User: The target is a bacterial protein with a HicB-like antitoxin domain, and the binder is a nanobody.

Target sequence: MNHTFSVLITKEKNWYVARCPELDVTSQGKTIEKAKENLKEAVELYIESFGLEDLPRPKSEPIWTTMEIKV

Starting nanobody: QVQLQESGGGLVQPGGSLRLSCAASGSIFGPIFMGWYRQAPGKQREQVATIFGNGRLTYADSVKGRFTISRDNAKNTVYLQMNSLKPEDTAVYYCNAGVTIRGGGAEQSWGQGTQVTVSS

The two are predicted to dock like this:
């Protein structure tokens, strides 16, 4: 069974910081791919320890976007 | 290496209260989860209470309404307030945490345990 989690990645200096908003878990890596792998490891530790039954299941996948505001 | 420092155990009369603390060090972000397990002599270790990164809480049925888990994110510390203690709460209480470490990997760690004894 697959369970979908959101991944938000930002670059901070020499690191890519990956965040899973549903679990409020953060990790990092030197590449985008490594940051995602490390975040996956953290989510897997959560699941190994506590399972899937208490995880939120969104009705639809979230849509993330940006907008510009002149300031 | 993640290290957990536990404190707050001791001897208490039935109906009394204790507050356990567990501080995590060696993590670069807030913990994935932190919580408490306990083990009485001759019994299997059982989950008592856990707080997750997103603030969700779980409790064992036997402690619901009597124990409260909470967290101080600034200190990476979790607390277990134990009220209305009963002799069956007697056990070694272990802190457990899942954390991310420098380099981005994840580790699970256990404390050394603190004895809680509820006796007349």
């Amino acid at each position: 069974m697959n369970h979908t989690f959101s991944v938000l990645i930002t670059k901070e200096k020499n690191w890519y910081v990956a965040r899973c908003p549903e679990l409020d878990v953060t990790s990092q890596g030197k590449t985008i791919e490594k940051a995602k792998e490390n975040l996956k490891e953290a989510v897997e530790l959560y699941i190994e320890s506590f399972g899937l039954e208490d995880l939120p299941r969104p009705k639809s996948e979230p849509i993330w976007t940006t907008m510009e505001i002149k300031v | 290496q993640v290290q957990l420092q536990e404190s707050g155990g001791g001897l208490v009369q039935p109906g009394g209260s204790l507050r356990l603390s567990c501080a995590a060090s060696g993590s670069i972000f807030g913990p994935i989860f932190m919580g408490w397990y306990r083990q009485a002599p001759g019994k299997q270790r059982e989950q008592v209470a856990t707080i997750f990164g997103n603030g969700r809480l779980t409790y064992a049925d036997s402690v619901k309404g009597r124990f409260t888990i909470s967290r101080d994110n600034a200190k990476n510390t979790v607390y277990l307030q134990m009220n209305s203690l009963k002799p069956e709460d007697t056990a070694v209480y272990y802190c457990n945490a899942g954390v991310t470490i420098r380099g981005g990997g994840a580790e699970q760690s256990w404390g050394q345990g603190t004895q809680v004894t509820v006796s007349s």

Where does the nanobody sit?

Advisor: It covers a strand and a helix of the target. The strand runs from Asp24 to Gln28, with Val17 and Leu23 nearby, while the helix presents Asn38, Glu41, Ala42, Leu45, Tyr46, Ser49 and Phe50. All structures and binding changes here are computed rather than measured, reflecting how a prediction judges each variant's interface. Numbering is sequential along each chain and follows no antibody scheme.

User: Call the best design so far the parent sequence. What does the nanobody edit p.Gln108Asn do?

Advisor: Gln108, in CDR3, rests against target Leu45. The variant ranks about the same, so the parent sequence stays. Asparagine still reaches Leu45, which suggests that a shorter amide serves equally well.

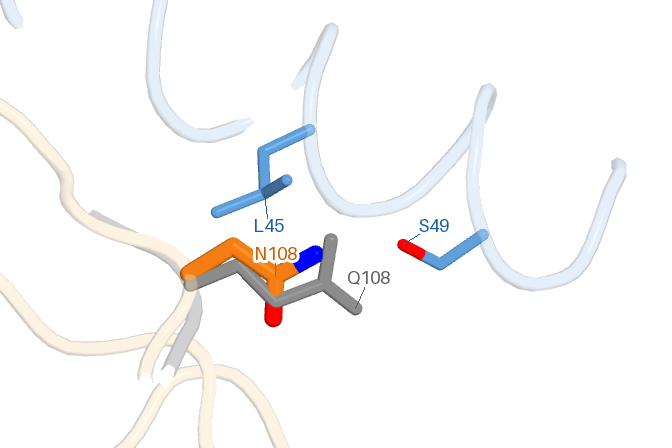
The edit p.Gln108Asn near target Leu45 and Ser49, with the old side chain gray, the new one orange and target residues blue. The close-ups each come from a single predicted structure, whose polar contacts are dashed; the text counts only contacts that most of the models share.

User: What about p.Gly98Phe with p.Gly104Tyr?

Advisor: Both are in CDR3, where Gly98 grazes target Leu45 and the Gly104 backbone hydrogen-bonds to target Ser27. The pair is predicted to impair binding and is dropped. The variant cannot be placed reliably on the target. Aromatic rings may crowd the site or disturb a loop shape that glycine allows, but neither edit can be singled out.

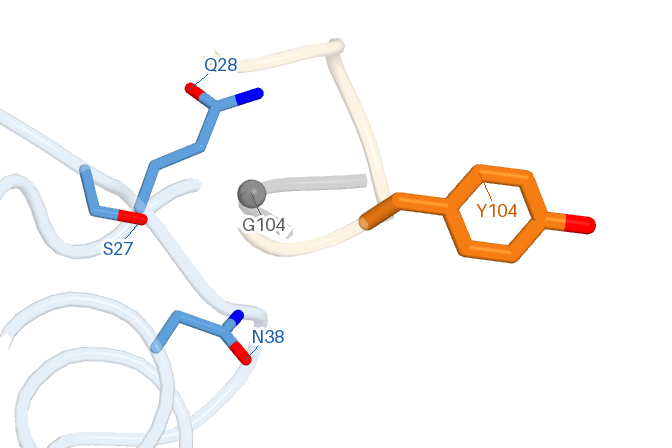
The edit p.Gly104Tyr beside target Ser27, Gln28 and Asn38.

User: And p.Phe33Asp with p.Gly53Arg?

Advisor: Phe33, in CDR1, lies against target Leu45, Ser49 and Phe50, while Gly53, in CDR2, brushes target Leu23 and Asp24. This variant ranks worse and is set aside. No dependable bound arrangement emerges. Putting a charge against a largely hydrophobic helix face is plausibly costly, although the arginine may contribute too.

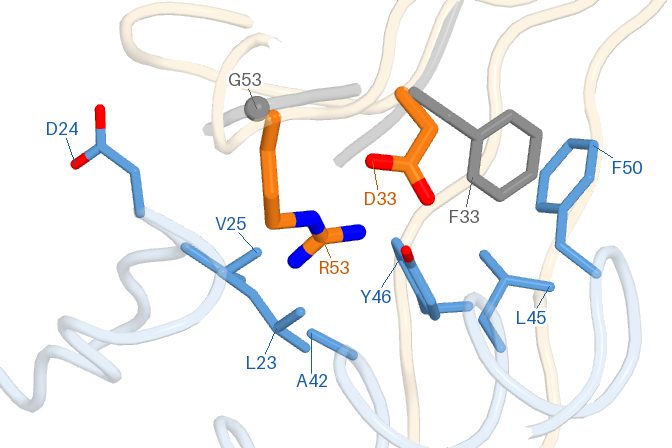
The edits p.Phe33Asp and p.Gly53Arg, laid onto the parent's pose, near target Leu23, Asp24, Leu45 and Phe50.

User: How does p.Phe52Leu fare?

Advisor: Phe52, in CDR2, meets the target's aromatic Tyr46 and Phe50. The variant is a far better predicted binder and becomes the parent sequence. Leucine keeps both partners. Elsewhere, binder Thr100 settles against target Thr26 and the Gly105 backbone bonds to target Asn38, while binder Ile28 leaves Gln28 and Gly104 loses its bond to Ser27. A smaller hydrophobic side chain may let the loops seat better, though the contacts alone hardly explain so large a gain.

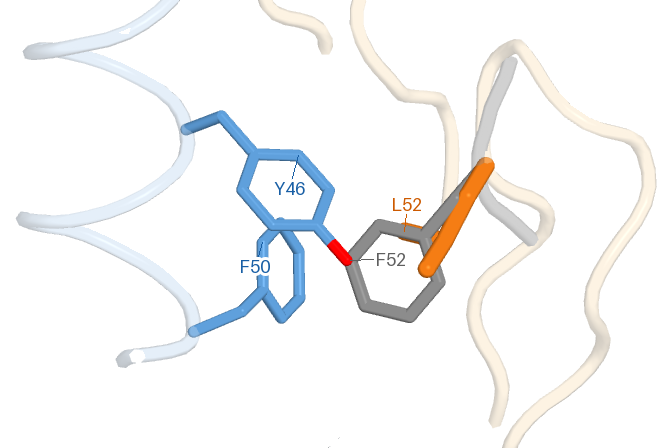
The edit p.Phe52Leu with target Tyr46 and Phe50.

User: What does p.Gly53Arg do alone?

Advisor: Gly53 has only glancing contact with target Leu23 and Asp24. The edit is expected to reduce affinity sharply and is not kept. The prediction finds no convincing placement for the nanobody, perhaps because a long, charged side chain has too little room here, even with an aspartate nearby.

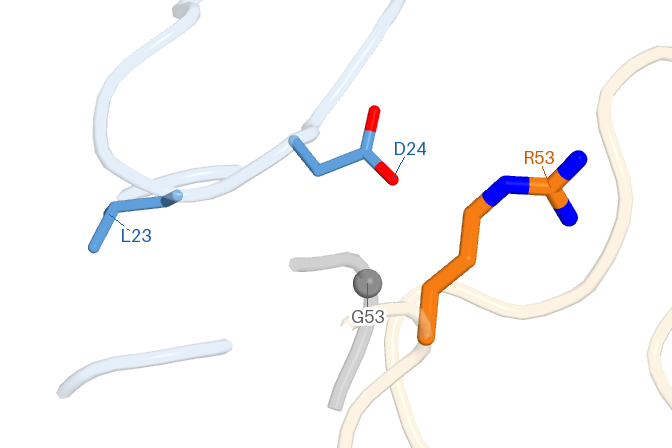
The edit p.Gly53Arg beside target Leu23 and Asp24.

User: What happens with p.Gly98Val and p.Glu107Leu?

Advisor: Both CDR3 residues only skim target Leu45. The variant ranks far worse, leaving the parent sequence unchanged. Its placement is too uncertain to read contacts from. Both variants that replace Gly98 lose ground, hinting that the loop needs glycine there, but each carries a second edit.

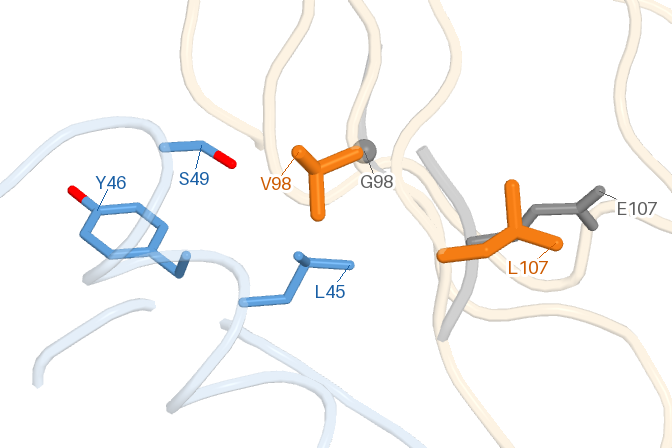
The edits p.Gly98Val and p.Glu107Leu near target Leu45, Tyr46 and Ser49.

User: And p.Phe29Trp with p.Gly53Asp?

Advisor: Phe29, in CDR1, covers target Val17, Thr26, Ser27 and Gln28, and Gly53 sits lightly by target Leu23 and Asp24. The result is a poorer predicted binder, which is discarded. Tryptophan keeps the same partners, but Asp53 makes no lasting contact. Binder Asn54 gives up its hydrogen bonds to target Glu22 and Leu23 and touches Asp24 instead, while CDR3 gains backbone bonds to target Gln28. An aspartate near the target's acidic residues may displace CDR2, though the larger ring could also matter.

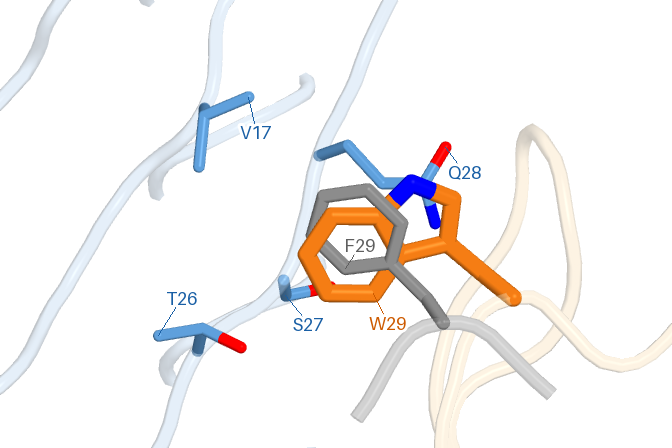
The edit p.Phe29Trp over target Val17, Thr26, Ser27 and Gln28.

User: What about p.Pro31Ile with p.Gly53Ser?

Advisor: Pro31, in CDR1, just reaches target Asp24 and Val25, as Gly53 does Leu23 and Asp24. Together the edits are predicted to improve binding, and both enter the parent sequence. Ile31 has no stable partner, but Ser53 hydrogen-bonds to the target's Leu23 backbone. Binder Asn54 trades its bond to Glu22 for one to Tyr46, and binder Gly103 bonds to Gln28 and Asn38, while binder Arg56 and Arg102 lose hydrogen bonds. A small hydroxyl probably suits this exposed backbone, although removing the proline may also help.

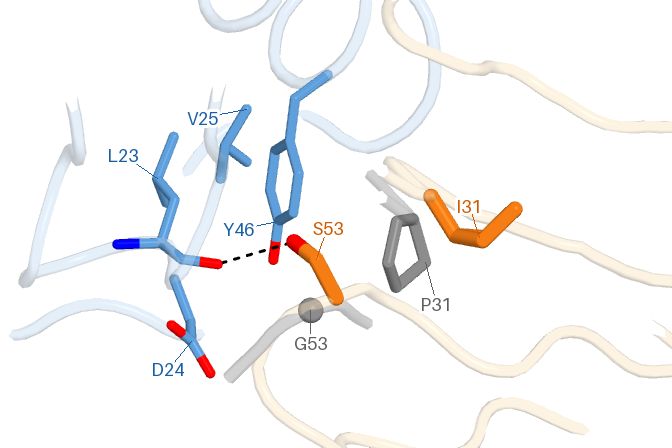
The edits p.Gly53Ser and p.Pro31Ile near target Leu23, Asp24, Val25 and Tyr46.

User: How do p.Phe33Ile and p.Ser53Gly fare together?

Advisor: Phe33 spans target Leu45, Ser49 and Phe50, and Ser53 holds the Leu23 backbone. This variant is a far poorer predicted binder and goes no further. Ile33 reaches only Phe50, and glycine cannot make the serine's bond. Binder Thr58 replaces Thr50 against Phe50, while the Asn54 bond to target Tyr46 and the Arg56 salt bridge to target Asp54 disappear. Reduced helix coverage and a looser CDR2 may both contribute.

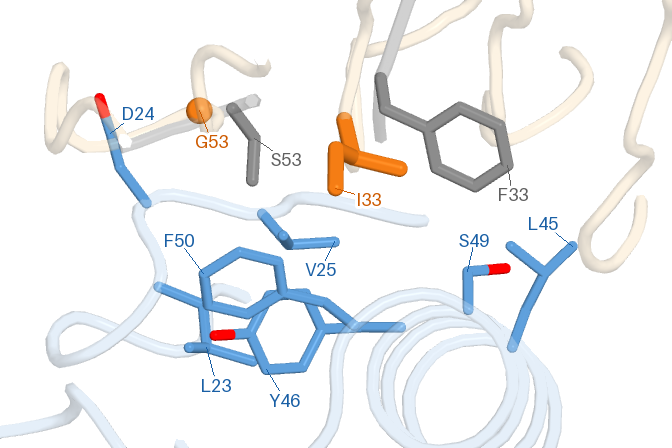
The edits p.Phe33Ile and p.Ser53Gly with target Leu23, Leu45, Ser49 and Phe50.

User: What do p.Phe29Asp and p.Gln108Arg do?

Advisor: Phe29 lies across target Val17 and Thr26 to Gln28, and Gln108 touches target Leu45. The pair is predicted to impair binding severely, so the parent sequence stands. Asp29 retains only Gln28, with a hydrogen bond, while Arg108 keeps Leu45 and bonds to Ser49. Binder Thr100 loses its close fit against the strand, and Arg56 its salt bridge. The new polar bonds seem unable to replace a broad aromatic contact.

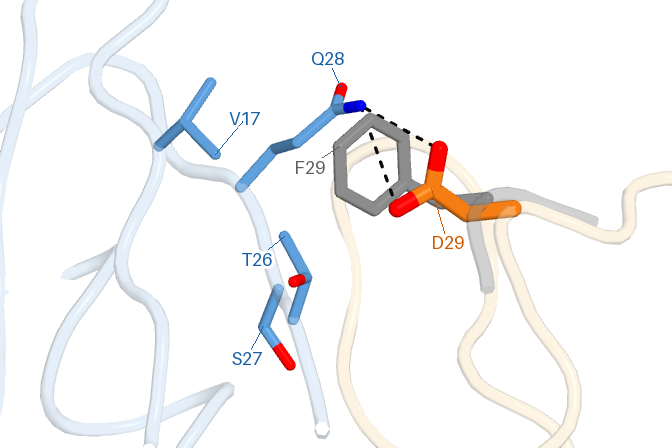
The edit p.Phe29Asp by target Val17, Thr26, Ser27 and Gln28.

User: And p.Phe29Arg with p.Gly30Asp?

Advisor: Phe29 covers that same strand patch, and its neighbour Gly30 grazes target Thr26. The variant ranks far worse and is dropped. Arg29 follows Thr26 to Gln28 but misses Val17. Asp30 hydrogen-bonds to Thr26, while binder Gly103 loses its bonds to Gln28 and Asn38. Both charged replacements for Phe29 give up Val17, suggesting that this hydrophobic contact matters, though neither appears alone.

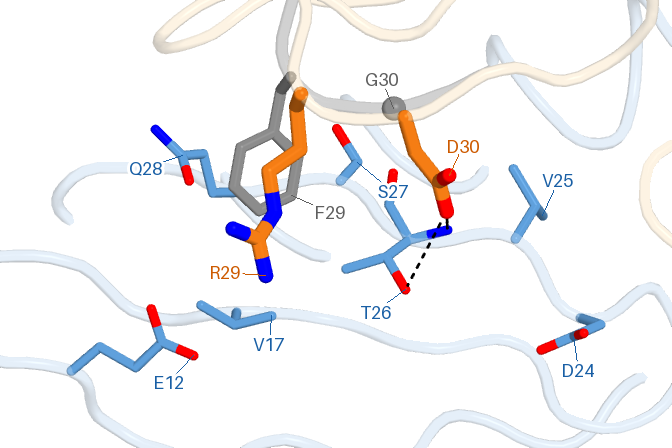
The edits p.Phe29Arg and p.Gly30Asp near target Val17, Thr26, Ser27 and Gln28.

User: What about p.Thr100Leu with p.Ala106Phe?

Advisor: In CDR3, Thr100 bonds to the target's Thr26 backbone and touches Thr26 and Ser27. Ala106 nestles against target Glu41, Ala42 and Leu45, with a backbone bond to Glu41. These edits are expected to reduce affinity greatly and are not carried forward. No trustworthy complex results. Leucine lacks threonine's hydroxyl, and a rigid ring may not fit against the helix, so either could be responsible.

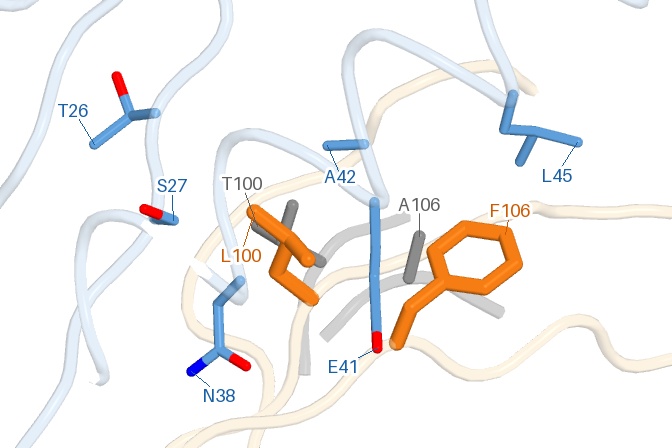
The edits p.Thr100Leu and p.Ala106Phe with target Thr26, Ser27, Glu41, Ala42 and Leu45.

User: How about p.Ala106Arg with p.Gln108Lys?

Advisor: Ala106 contacts target Glu41, Ala42 and Leu45, and Gln108 shares Leu45. Predicted binding is essentially unchanged, and the parent sequence is retained. Both replacements keep those neighbours, but Arg106 forms no salt bridge with Glu41, and CDR3 backbone bonds to Glu41 and Asn38 are lost. The flexible side chains probably supply similar nonpolar contact without benefiting from their charge.

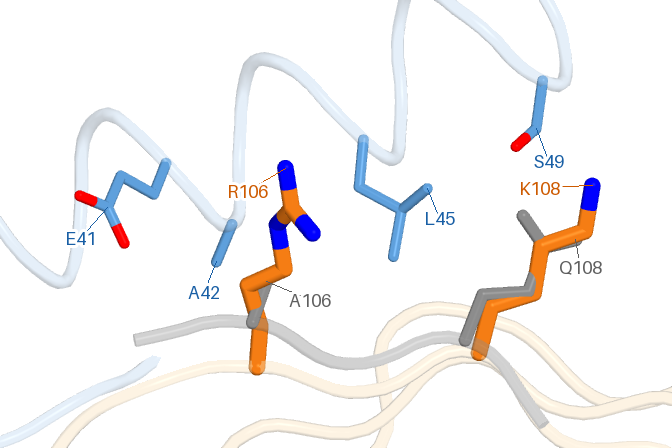
The edits p.Ala106Arg and p.Gln108Lys along target Glu41, Ala42, Leu45 and Ser49.

User: What happens with p.Thr58Val and p.Ala106Pro?

Advisor: Thr58, in CDR2, has no consistent target contact, while Ala106 sits on target Glu41, Ala42 and Leu45. The pair is expected to enhance affinity, and the variant becomes the parent sequence. Val58 and the binder's framework residue Gln47 now meet target Phe50. Pro106 keeps contact with Glu41 and Ala42, although CDR3 backbone bonds to Glu41 and Asn38 go. Valine may extend the hydrophobic cover around Phe50 and proline may stiffen the loop, but their effects cannot be separated.

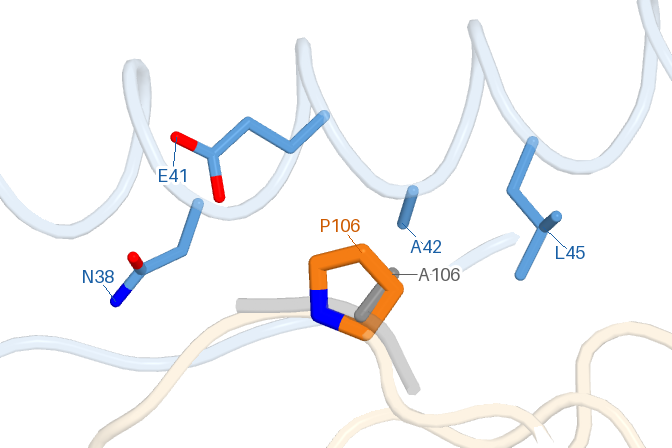
The edit p.Ala106Pro beside target Asn38, Glu41, Ala42 and Leu45.

User: What does p.Phe33Tyr do?

Advisor: Phe33 leans on target Leu45, Ser49 and Phe50. The variant ranks about level with the parent sequence and is not adopted. Tyrosine preserves those contacts, binder Arg56 gains a salt bridge to target Glu53, and Gln108 touches Leu45. The ring appears to do the work, with the hydroxyl merely tolerated.

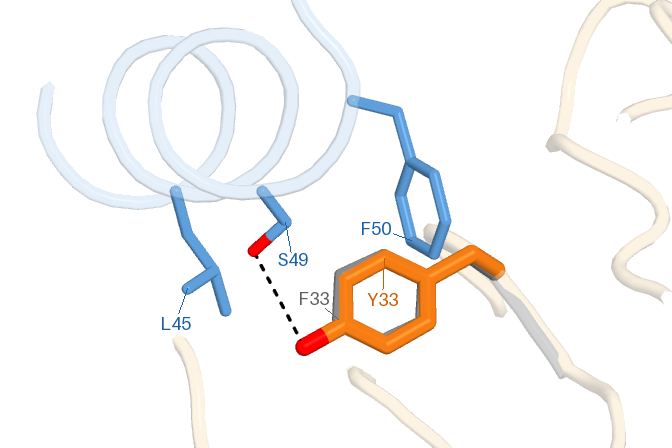
The edit p.Phe33Tyr against target Leu45, Ser49 and Phe50.

User: And p.Leu52Phe?

Advisor: Leu52 sits against target Tyr46 and Phe50. Restoring phenylalanine ranks worse, so leucine stays. The ring adds Ser49, and binder Asn54 and Gln108 gain helix contacts, but binder Phe33 and Thr50 lose Phe50, and Arg56 no longer rests on target Asp54. As the earlier swap suggests, extra bulk here probably disturbs the neighbours' fit.

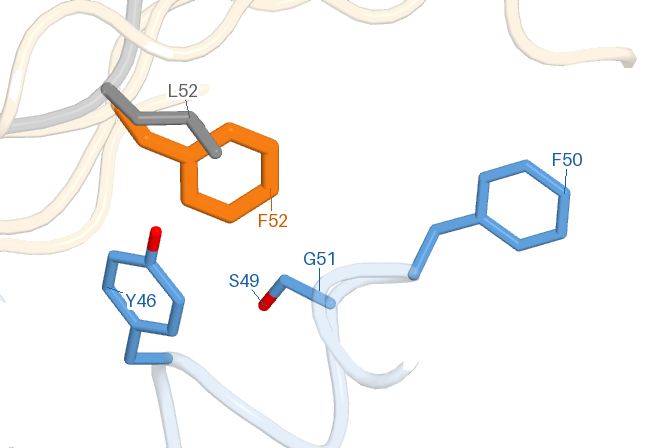
The edit p.Leu52Phe near target Tyr46, Ser49, Phe50 and Gly51.

User: Which design ranks best overall?

Advisor: The one carrying p.Pro31Ile, p.Phe52Leu, p.Gly53Ser, p.Thr58Val and p.Ala106Pro. It is a far better predicted binder than the starting nanobody, with a confidently modelled interface.

Final sequence: QVQLQESGGGLVQPGGSLRLSCAASGSIFGIIFMGWYRQAPGKQREQVATILSNGRLVYADSVKGRFTISRDNAKNTVYLQMNSLKPEDTAVYYCNAGVTIRGGGPEQSWGQGTQVTVSS

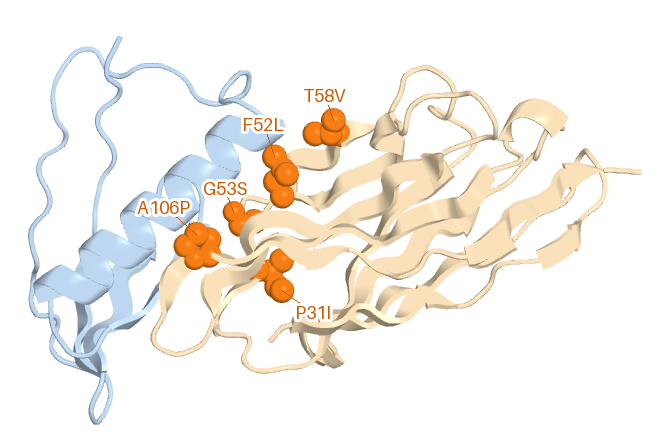
The whole final complex, with the target pale blue, the binder pale orange and side chains that differ from the start as orange spheres.

User: What does this target want from a binder?

Advisor: The predictions favor well-fitted hydrophobic cover on the target helix around Leu45, Tyr46 and Phe50. On the binder, that means phenylalanine or tyrosine at 33 and leucine at 52, the only gain traced to a single edit, supported by Ile32, Thr50 and Val58. Along the target strand and adjoining loop, they favor Phe29 reaching Val17, with the small polar Ser53, Asn54 and Thr100 bonding to target backbone. Binder Arg56 adds a salt bridge to Asp54.

Position 106 accepts alanine, arginine or proline, with proline in the best design, and 108 tolerates asparagine or lysine. The predictions argue against phenylalanine at 52 and arginine at 53. With less certainty, because those edits come in pairs, they also discourage charge at 29, aspartate or isoleucine at 33, aspartate at 53, and larger hydrophobic residues in place of Gly98, Thr100 or Gly104.